# Minibinder variants against bacterial bleomycin resistance protein

The target is bleomycin resistance protein: MAFQPAIPVFRIFDYDQALAFYRDWLGFTVDWEHQYTPDYPRYLQISRGGTLLHLTEHHGDCTPGSKAVIHVDDADALHQEITSIRRHPRMNPSVQTMPWNAKVVEVTDPFGNKIWSHQSVG

The starting minibinder is: GKPFKDMSPDEQFLVVLARSAAVQFKRMAKTHPEEVTDDIEESARRFFDKEFLKAFNLTQKEYENIIKEIVRSYQ

Structure prediction before any mutation:
């Protein structure tokens, strides 16, 4: 039996800023949310294509400042999407060419979590 | 000052960033006390350096305000 793809869990500190970053800028969809009562920390799943992430306001679930590497077919197209078609008011990431024949677009959310959108080129 | 809900989205972004940085600094100081000296401000600047400023396209003033919040929150 093989493991299924992992789901990274990121610590967030503000729901609205998380949605602005992940949903409104990076184009993720909120699949579901769980909150025991209106004052309790939220836990949610977001997705885009075949990639799932969990976002948590619970301080005990994970360490803040985590990183995920997500493979993409076209880092340049992603870059154009998030810097030209859908612009962030503050962030302007670049496409980095790596010595292992890859292109990476790195974004950092306001909570310190990083996503490397990684394309192998060759 | 101004209540958080009345701030612009960019003002709210900076408040959230500062709070998150302060939490990250406190956690780092607990897990790696050797990385924090009696000069808390200098220690914060080593942890949140030029790459932090670049990642969020901070002005120098915005960066200084975040450092001040980290120091204030740590005390």
């Amino acid at each position: 039996m093989a493991f299924q793809p992992a789901i990274p869990v990121f610590r967030i500190f503000d729901y609205d800023q998380a949605l602005a970053f992940y949903r409104d800028w990076l184009g993720f969809t909120v699949d579901w949310e769980h909150q025991y009562t209106p004052d309790y920390p939220r836990y949610l799943q977001i997705s885009r294509g075949g990639t799932l992430l969990h976002l948590t306001e619970h301080h005990g679930d994970c360490t803040p400042g985590s990183k995920a590497v997500i493979h993409v077919d076209d880092a340049d197209a992603l870059h154009q999407e998030i810097t030209s078609i859908r612009r962030h008011p503050r962030m302007n990431p670049s496409v980095q060419t790596m010595p292992w024949n890859a292109k990476v677009v790195e974004v950092t959310d306001p909570f310190g979590n990083k996503i490397w959108s990684h394309q192998s080129v060759g | 000052g101004k209540p958080f809900k009345d701030m612009s989205p960019d003002e709210q972004f900076l408040v959230v960033l500062a709070r998150s940085a302060a939490v990250q600094f406190k956690r780092m100081a607990k897990t790696h006390p050797e990385e924090v000296t009696d000069d808390i401000e200098e220690s914060a600047r080593r942890f949140f350096d030029k790459e932090f400023l670049k990642a969020f396209n901070l002005t120098q003033k915005e960066y200084e305000n975040i450092i001040k919040e980290i120091v204030r929150s740590y005390q």

All structures and binding outcomes here come from computation, and none from experiment.

## Helix 1 and the contacts around target Arg90

Round 1 puts arginine in place of Gln24 and leucine in place of Glu62 in the binder, and computed binding goes down sharply. Gln24 originally hydrogen-bonds to the backbone of target Phe111, while Glu62 forms a salt bridge with target Arg90. Leucine cannot supply that charge pairing, but the variant cannot be placed reliably on the target, and neither substitution can be blamed alone. The starting design remains the reference, the best design so far, on which each new variant is built.

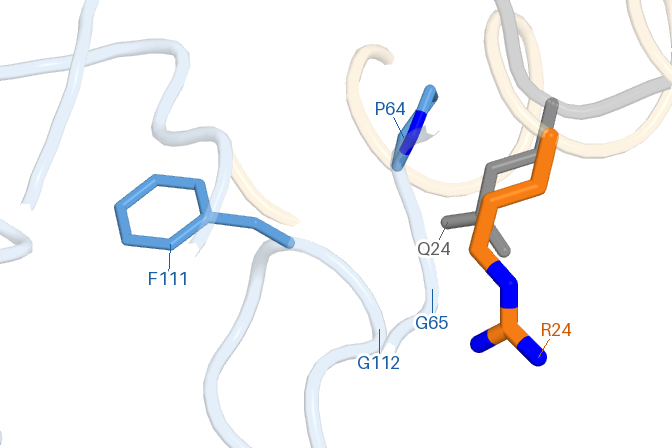
Arginine (orange) in place of Gln24 (gray), with the variant overlaid on the earlier pose and target Pro64, Gly65, Phe111 and Gly112 in blue. In every panel, a dashed line is a polar contact in that particular model; the text follows the consensus of the predictions, so the two can differ.

In round 2, histidine in place of binder Leu58 leaves predicted binding about level. Either side chain at this loop position only grazes target Arg90. Contacts gained elsewhere, including with target Gly112 and Lys114, may offset those lost with target Phe13 and Gln17. Leucine stays.

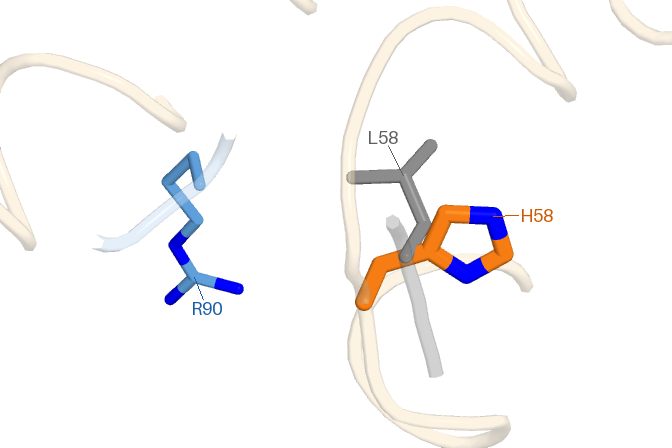
Histidine in place of Leu58, beside target Arg90.

Asparagine in place of binder Gln24, in round 3, is predicted to boost binding. Both amides reach from helix 1 to hydrogen-bond with the backbone of target Phe111, so the contacts do not explain the gain. Possibly the shorter side chain gives up less freedom in making the same bond. This variant becomes the reference.

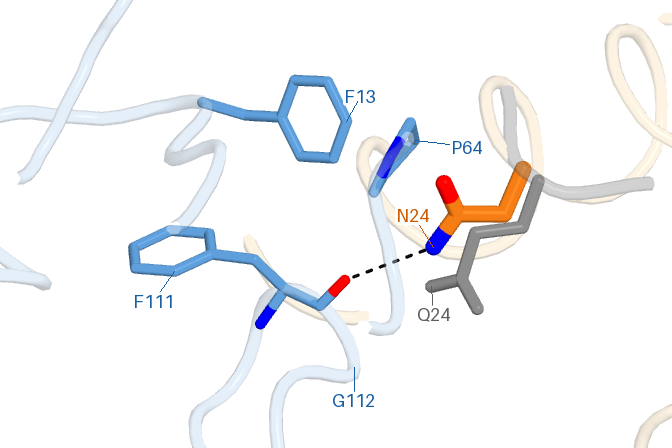
Asparagine in place of Gln24, with target Phe13, Pro64, Phe111 and Gly112.

With tryptophan in place of Leu14, the round 4 design is a much poorer predicted binder. The helix 1 leucine rests against target Arg90, whereas tryptophan hardly meets it, and the backbones of binder Phe56 and Asn57 lose hydrogen bonds to that arginine. The bulky indole probably disturbs the fit of helix and loop around Arg90. Leu14 is retained.

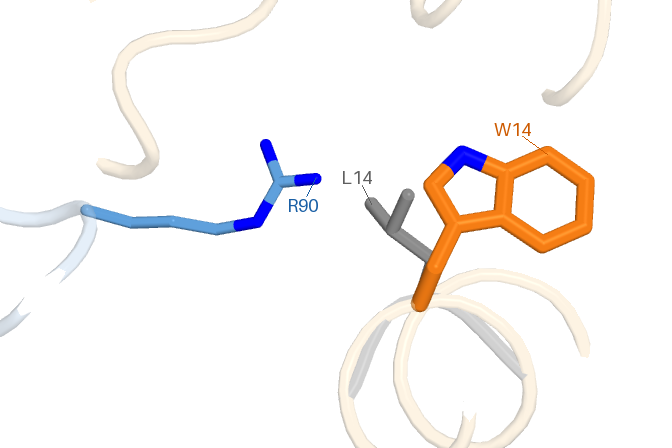
Tryptophan in place of Leu14, next to target Arg90.

Round 5 tries serine in place of binder Phe13, which is predicted to diminish binding greatly. The phenyl ring on helix 1 lies against target Gln17, His88, Arg90, Met91 and Pro110, of which serine reaches only Arg90. The binder shifts, giving its Asn24 new contacts but separating its Val16 from target Asp14, Gln17 and Phe111. A large hydrophobic group appears to anchor the helix here, and the reference keeps it.

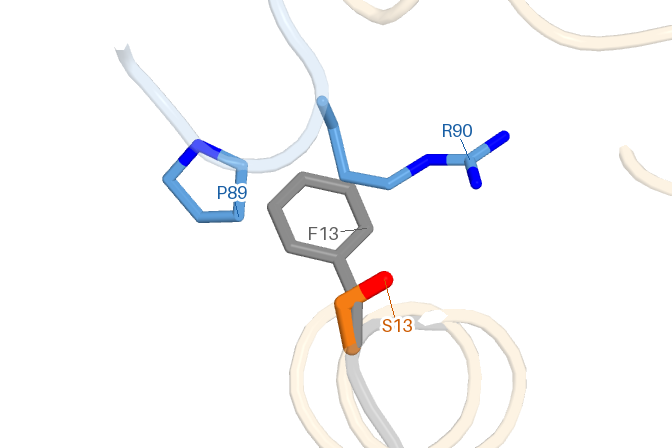
Serine in place of binder Phe13, with the earlier binder overlaid on the new pose near target Pro89 and Arg90.

## Helices 1 and 2 and the adjoining loops

Round 6 combines tyrosine in place of Arg27 with serine in place of His32, and the binder is predicted to bind more tightly. On helix 1, Tyr27 keeps the arginine's packing against target Thr63 and Pro64 and adds a hydrogen bond to Thr63 that the reference lacks. Binder loop position 32 has no lasting target contact in either form. Aromatic rings often sit well against proline, making tyrosine a plausible contributor, but its effect is not isolated. Both substitutions carry forward.

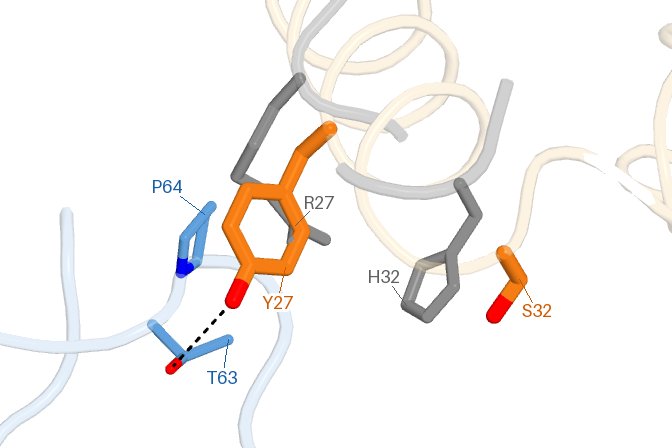
Tyrosine in place of Arg27 and serine in place of His32, with target Thr63 and Pro64.

In round 7, proline goes in place of binder Lys54, and computed binding goes up. Lysine, near the end of helix 2, makes no persistent target contact, while the proline backbone hydrogen-bonds to target Asn92. Binder Pro9, Asn24 and Glu51 gain hydrogen bonds to target Gln17, Gly65 and Lys114, respectively, although those from binder Tyr27 to target Thr63 and binder Phe56 to target Arg90 disappear. Proline's rigid ring may hold the backbone in a shape that suits the target. Pro54 joins the reference.

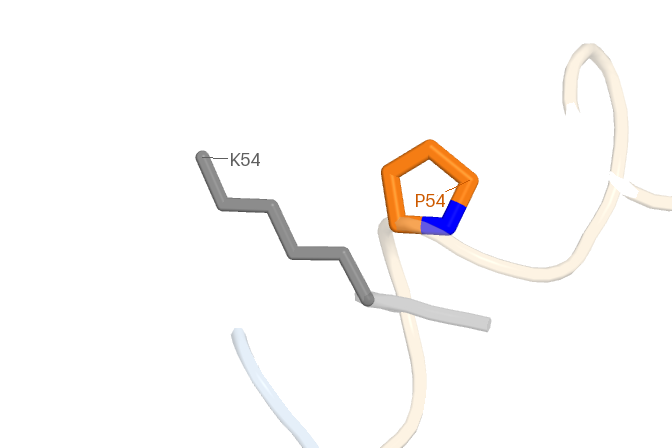
Proline in place of Lys54, with no target residue near enough to show.

Valine in place of binder Leu58 makes little difference to predicted binding in round 8. Like leucine, the smaller branched side chain just brushes target Arg90, consistent with a position at the rim of the interface. The reference is unchanged.

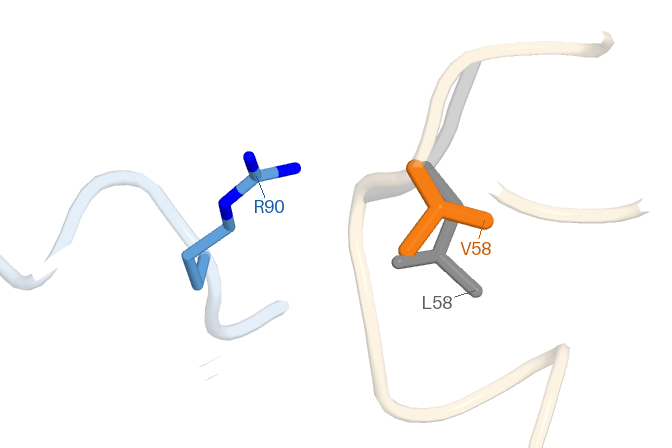
Valine in place of Leu58, beside target Arg90.

Round 9 pairs proline in place of Leu17 with methionine in place of Asn24, giving a far poorer predicted binder. Pro17 still meets target Pro110, but a proline in mid-helix lacks the backbone NH that helical hydrogen bonding needs. Met24 lies against target Gly65 and Gly112, giving up asparagine's hydrogen bonds to the backbone of target Gly65 and Phe111. The salt bridge from binder Asp10 to target Arg90 also goes. Helix distortion, lost polar contacts or both could be responsible, and neither substitution is kept.

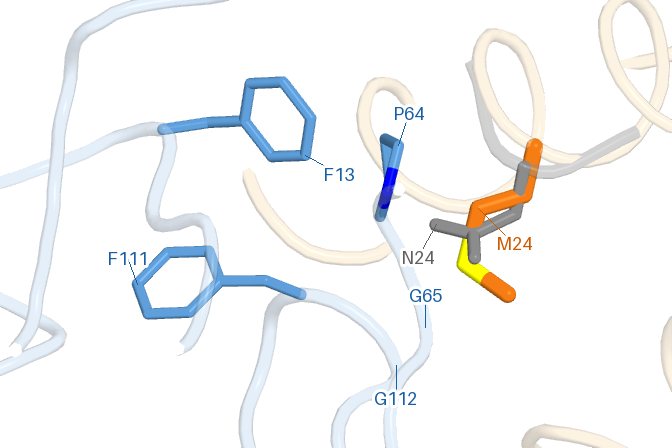
Methionine in place of Asn24, with target Phe13, Pro64, Gly65, Phe111 and Gly112.

## The surface around target Met91 and Pro110

In round 10, the binder takes serine in place of Val16 and aspartate in place of Asn57, and is predicted to bind much more weakly. Valine's close fit against target Asp14, Gln17 and Phe111 gives way to glancing contacts. Asp57 keeps its hold on target Arg90 but loses the side-chain hydrogen bonds to the backbone of target Pro89 and Met91, plausibly because a carboxylate cannot donate them as an amide can. Backbone bonds to target Asn92 vanish too. The share of each substitution is unknown, and both are dropped.

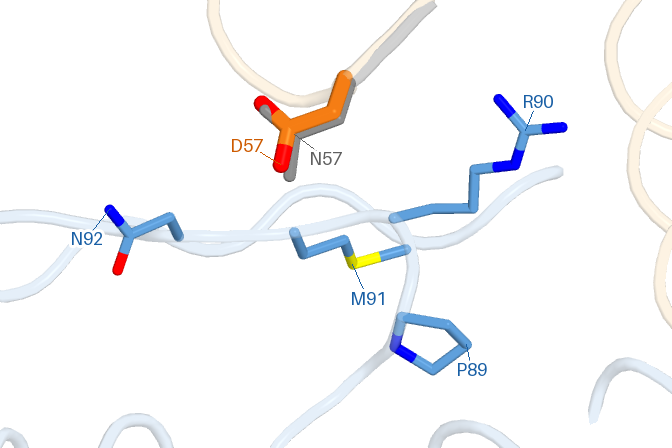
Aspartate in place of Asn57, with target Pro89, Arg90, Met91 and Asn92.

Tryptophan in place of binder Leu58 is predicted to diminish binding in round 11. Contact with target Arg90 stays marginal, but binder Leu17 and Phe56 lose their packing against target Pro110. Since histidine and valine are tolerated here, the larger indole may be unsettling nearby residues. The reference keeps leucine.

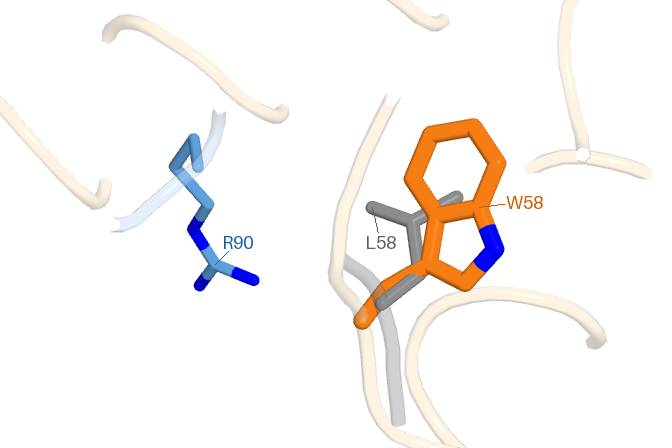
Tryptophan in place of Leu58, beside target Arg90.

Round 12 puts arginine in place of binder Phe13, and computed binding goes down. Arginine lies along target Gln17 and Pro89 but gives up the ring's contacts with target Arg90, Met91 and Pro110. Its long chain may replace part of the packing, while its charge is probably unwelcome near Arg90. As with serine, the result suggests a preference for hydrophobic bulk, and phenylalanine stays.

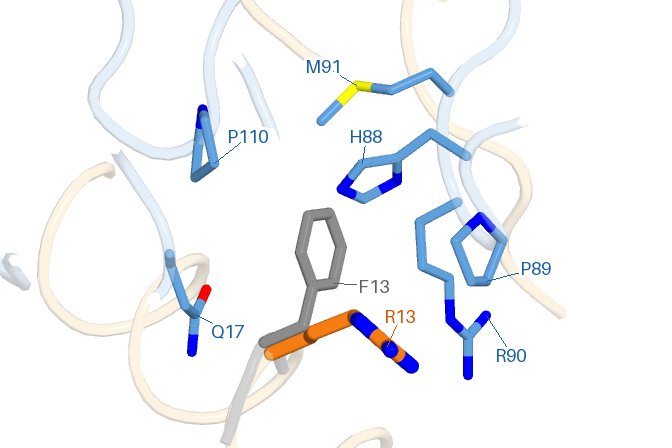
Arginine in place of binder Phe13, with target Gln17, His88, Pro89, Arg90, Met91 and Pro110.

With serine in place of binder Ala55, predicted binding holds roughly steady in round 13. This helix 2 position keeps its main-chain hydrogen bond with the backbone of target Asn92, and trades packing against target Thr108 for a hydrogen bond to it. The exchange appears about even, and alanine remains in the reference.

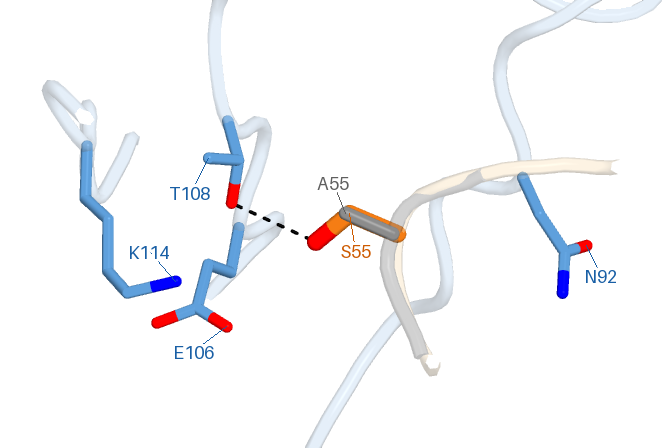
Serine in place of Ala55, with target Asn92, Glu106, Thr108 and Lys114.

Round 14 introduces glutamate in place of Phe56 and tryptophan in place of Asn57, yielding a poorer predicted binder. The loop phenylalanine covers target Met91, Thr108, Asp109 and Pro110, whereas glutamate finds no stable contact, perhaps because its charge suits neither the nonpolar groups nor Asp109. Trp57 rests on target Arg90 and Met91 but lacks asparagine's side-chain hydrogen bonds. A new salt bridge from binder Glu51 to target Lys114 apparently does not compensate. The two effects cannot be separated, and neither substitution is retained.

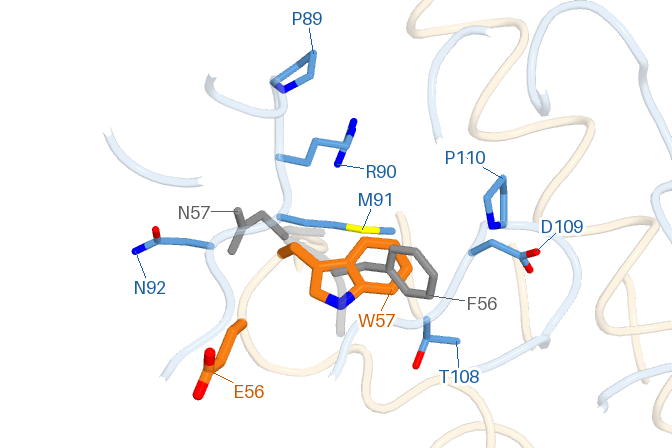
Glutamate in place of Phe56 and tryptophan in place of Asn57, with target Pro89 to Asn92 and Thr108 to Pro110.

## Helix 2 beside target Asn92 and Gly112

In round 15, histidine in place of binder Pro54 and glutamate in place of Leu58 are together predicted to diminish binding greatly. His54 loses the backbone bond to target Asn92 and only skims target Glu106, while Glu58 has no consistent partner. Binder Phe56 parts from target Pro110, and binder Asn57 loses its bonds to target Pro89 and Met91. This fits a role for proline in shaping the adjacent loop, though glutamate may contribute. The reference stands.

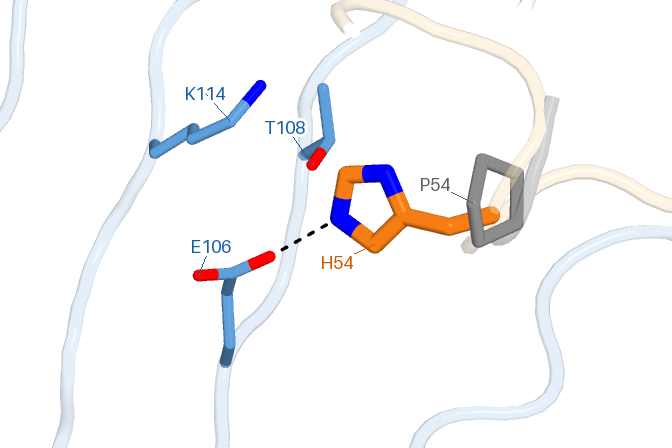
Histidine in place of Pro54, with target Glu106, Thr108 and Lys114.

Round 16 tests tyrosine in place of binder Phe52, and the variant is predicted to bind more weakly. Both rings sit against target Gly112, but binder Asn24 loses its hydrogen bond to the backbone of target Gly65. The added hydroxyl may disturb that polar contact, and phenylalanine is kept.

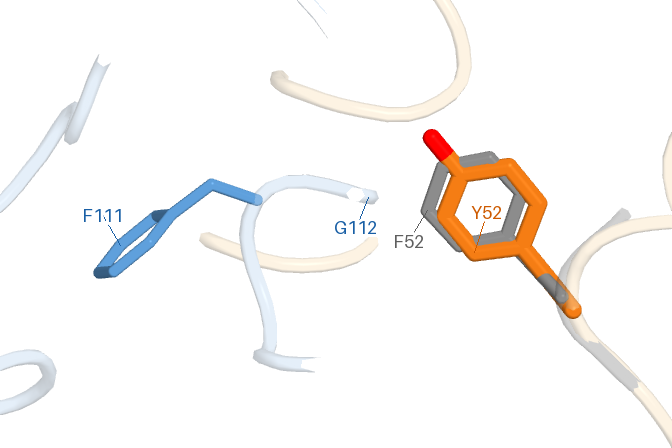
Tyrosine in place of Phe52, with target Phe111 and Gly112.

## The interface as a whole

The best design is the round 7 variant, which carries Asn24, Tyr27, Ser32 and Pro54. It is a far better predicted binder than the start, and its interface is modelled with confidence.

Its sequence is: GKPFKDMSPDEQFLVVLARSAAVNFKYMAKTSPEEVTDDIEESARRFFDKEFLPAFNLTQKEYENIIKEIVRSYQ

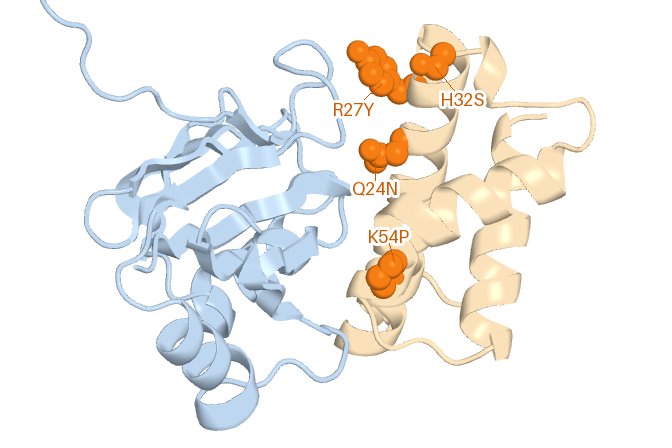
The final complex, with the target in pale blue, the binder in pale orange and side chains that differ from the start as orange spheres.

The predictions favor a hydrophobic binder face around target Met91, Pro110 and Phe111, with phenylalanine at binder positions 13 and 56 supported by Val16 and Leu17. Phenylalanine is also preferred to tyrosine at binder position 52. Target Arg90 is met by packing from binder Leu14 and salt bridges from the acidic Asp10 and Glu62.

Around this core, they favor short amides at binder positions 24 and 57 that hydrogen-bond to the target backbone, along with proline at 54. Tyr27 is favored in combination with Ser32. Binder position 55 tolerates serine, and 58 accepts histidine or valine.

They disfavor small polar or positively charged side chains at binder position 13, and tryptophan at 14 or 58. Paired substitutions argue less conclusively against proline in the middle of helix 1, serine at 16, long side chains at 24, loss of the acid at 62, and acidic residues at 56 to 58.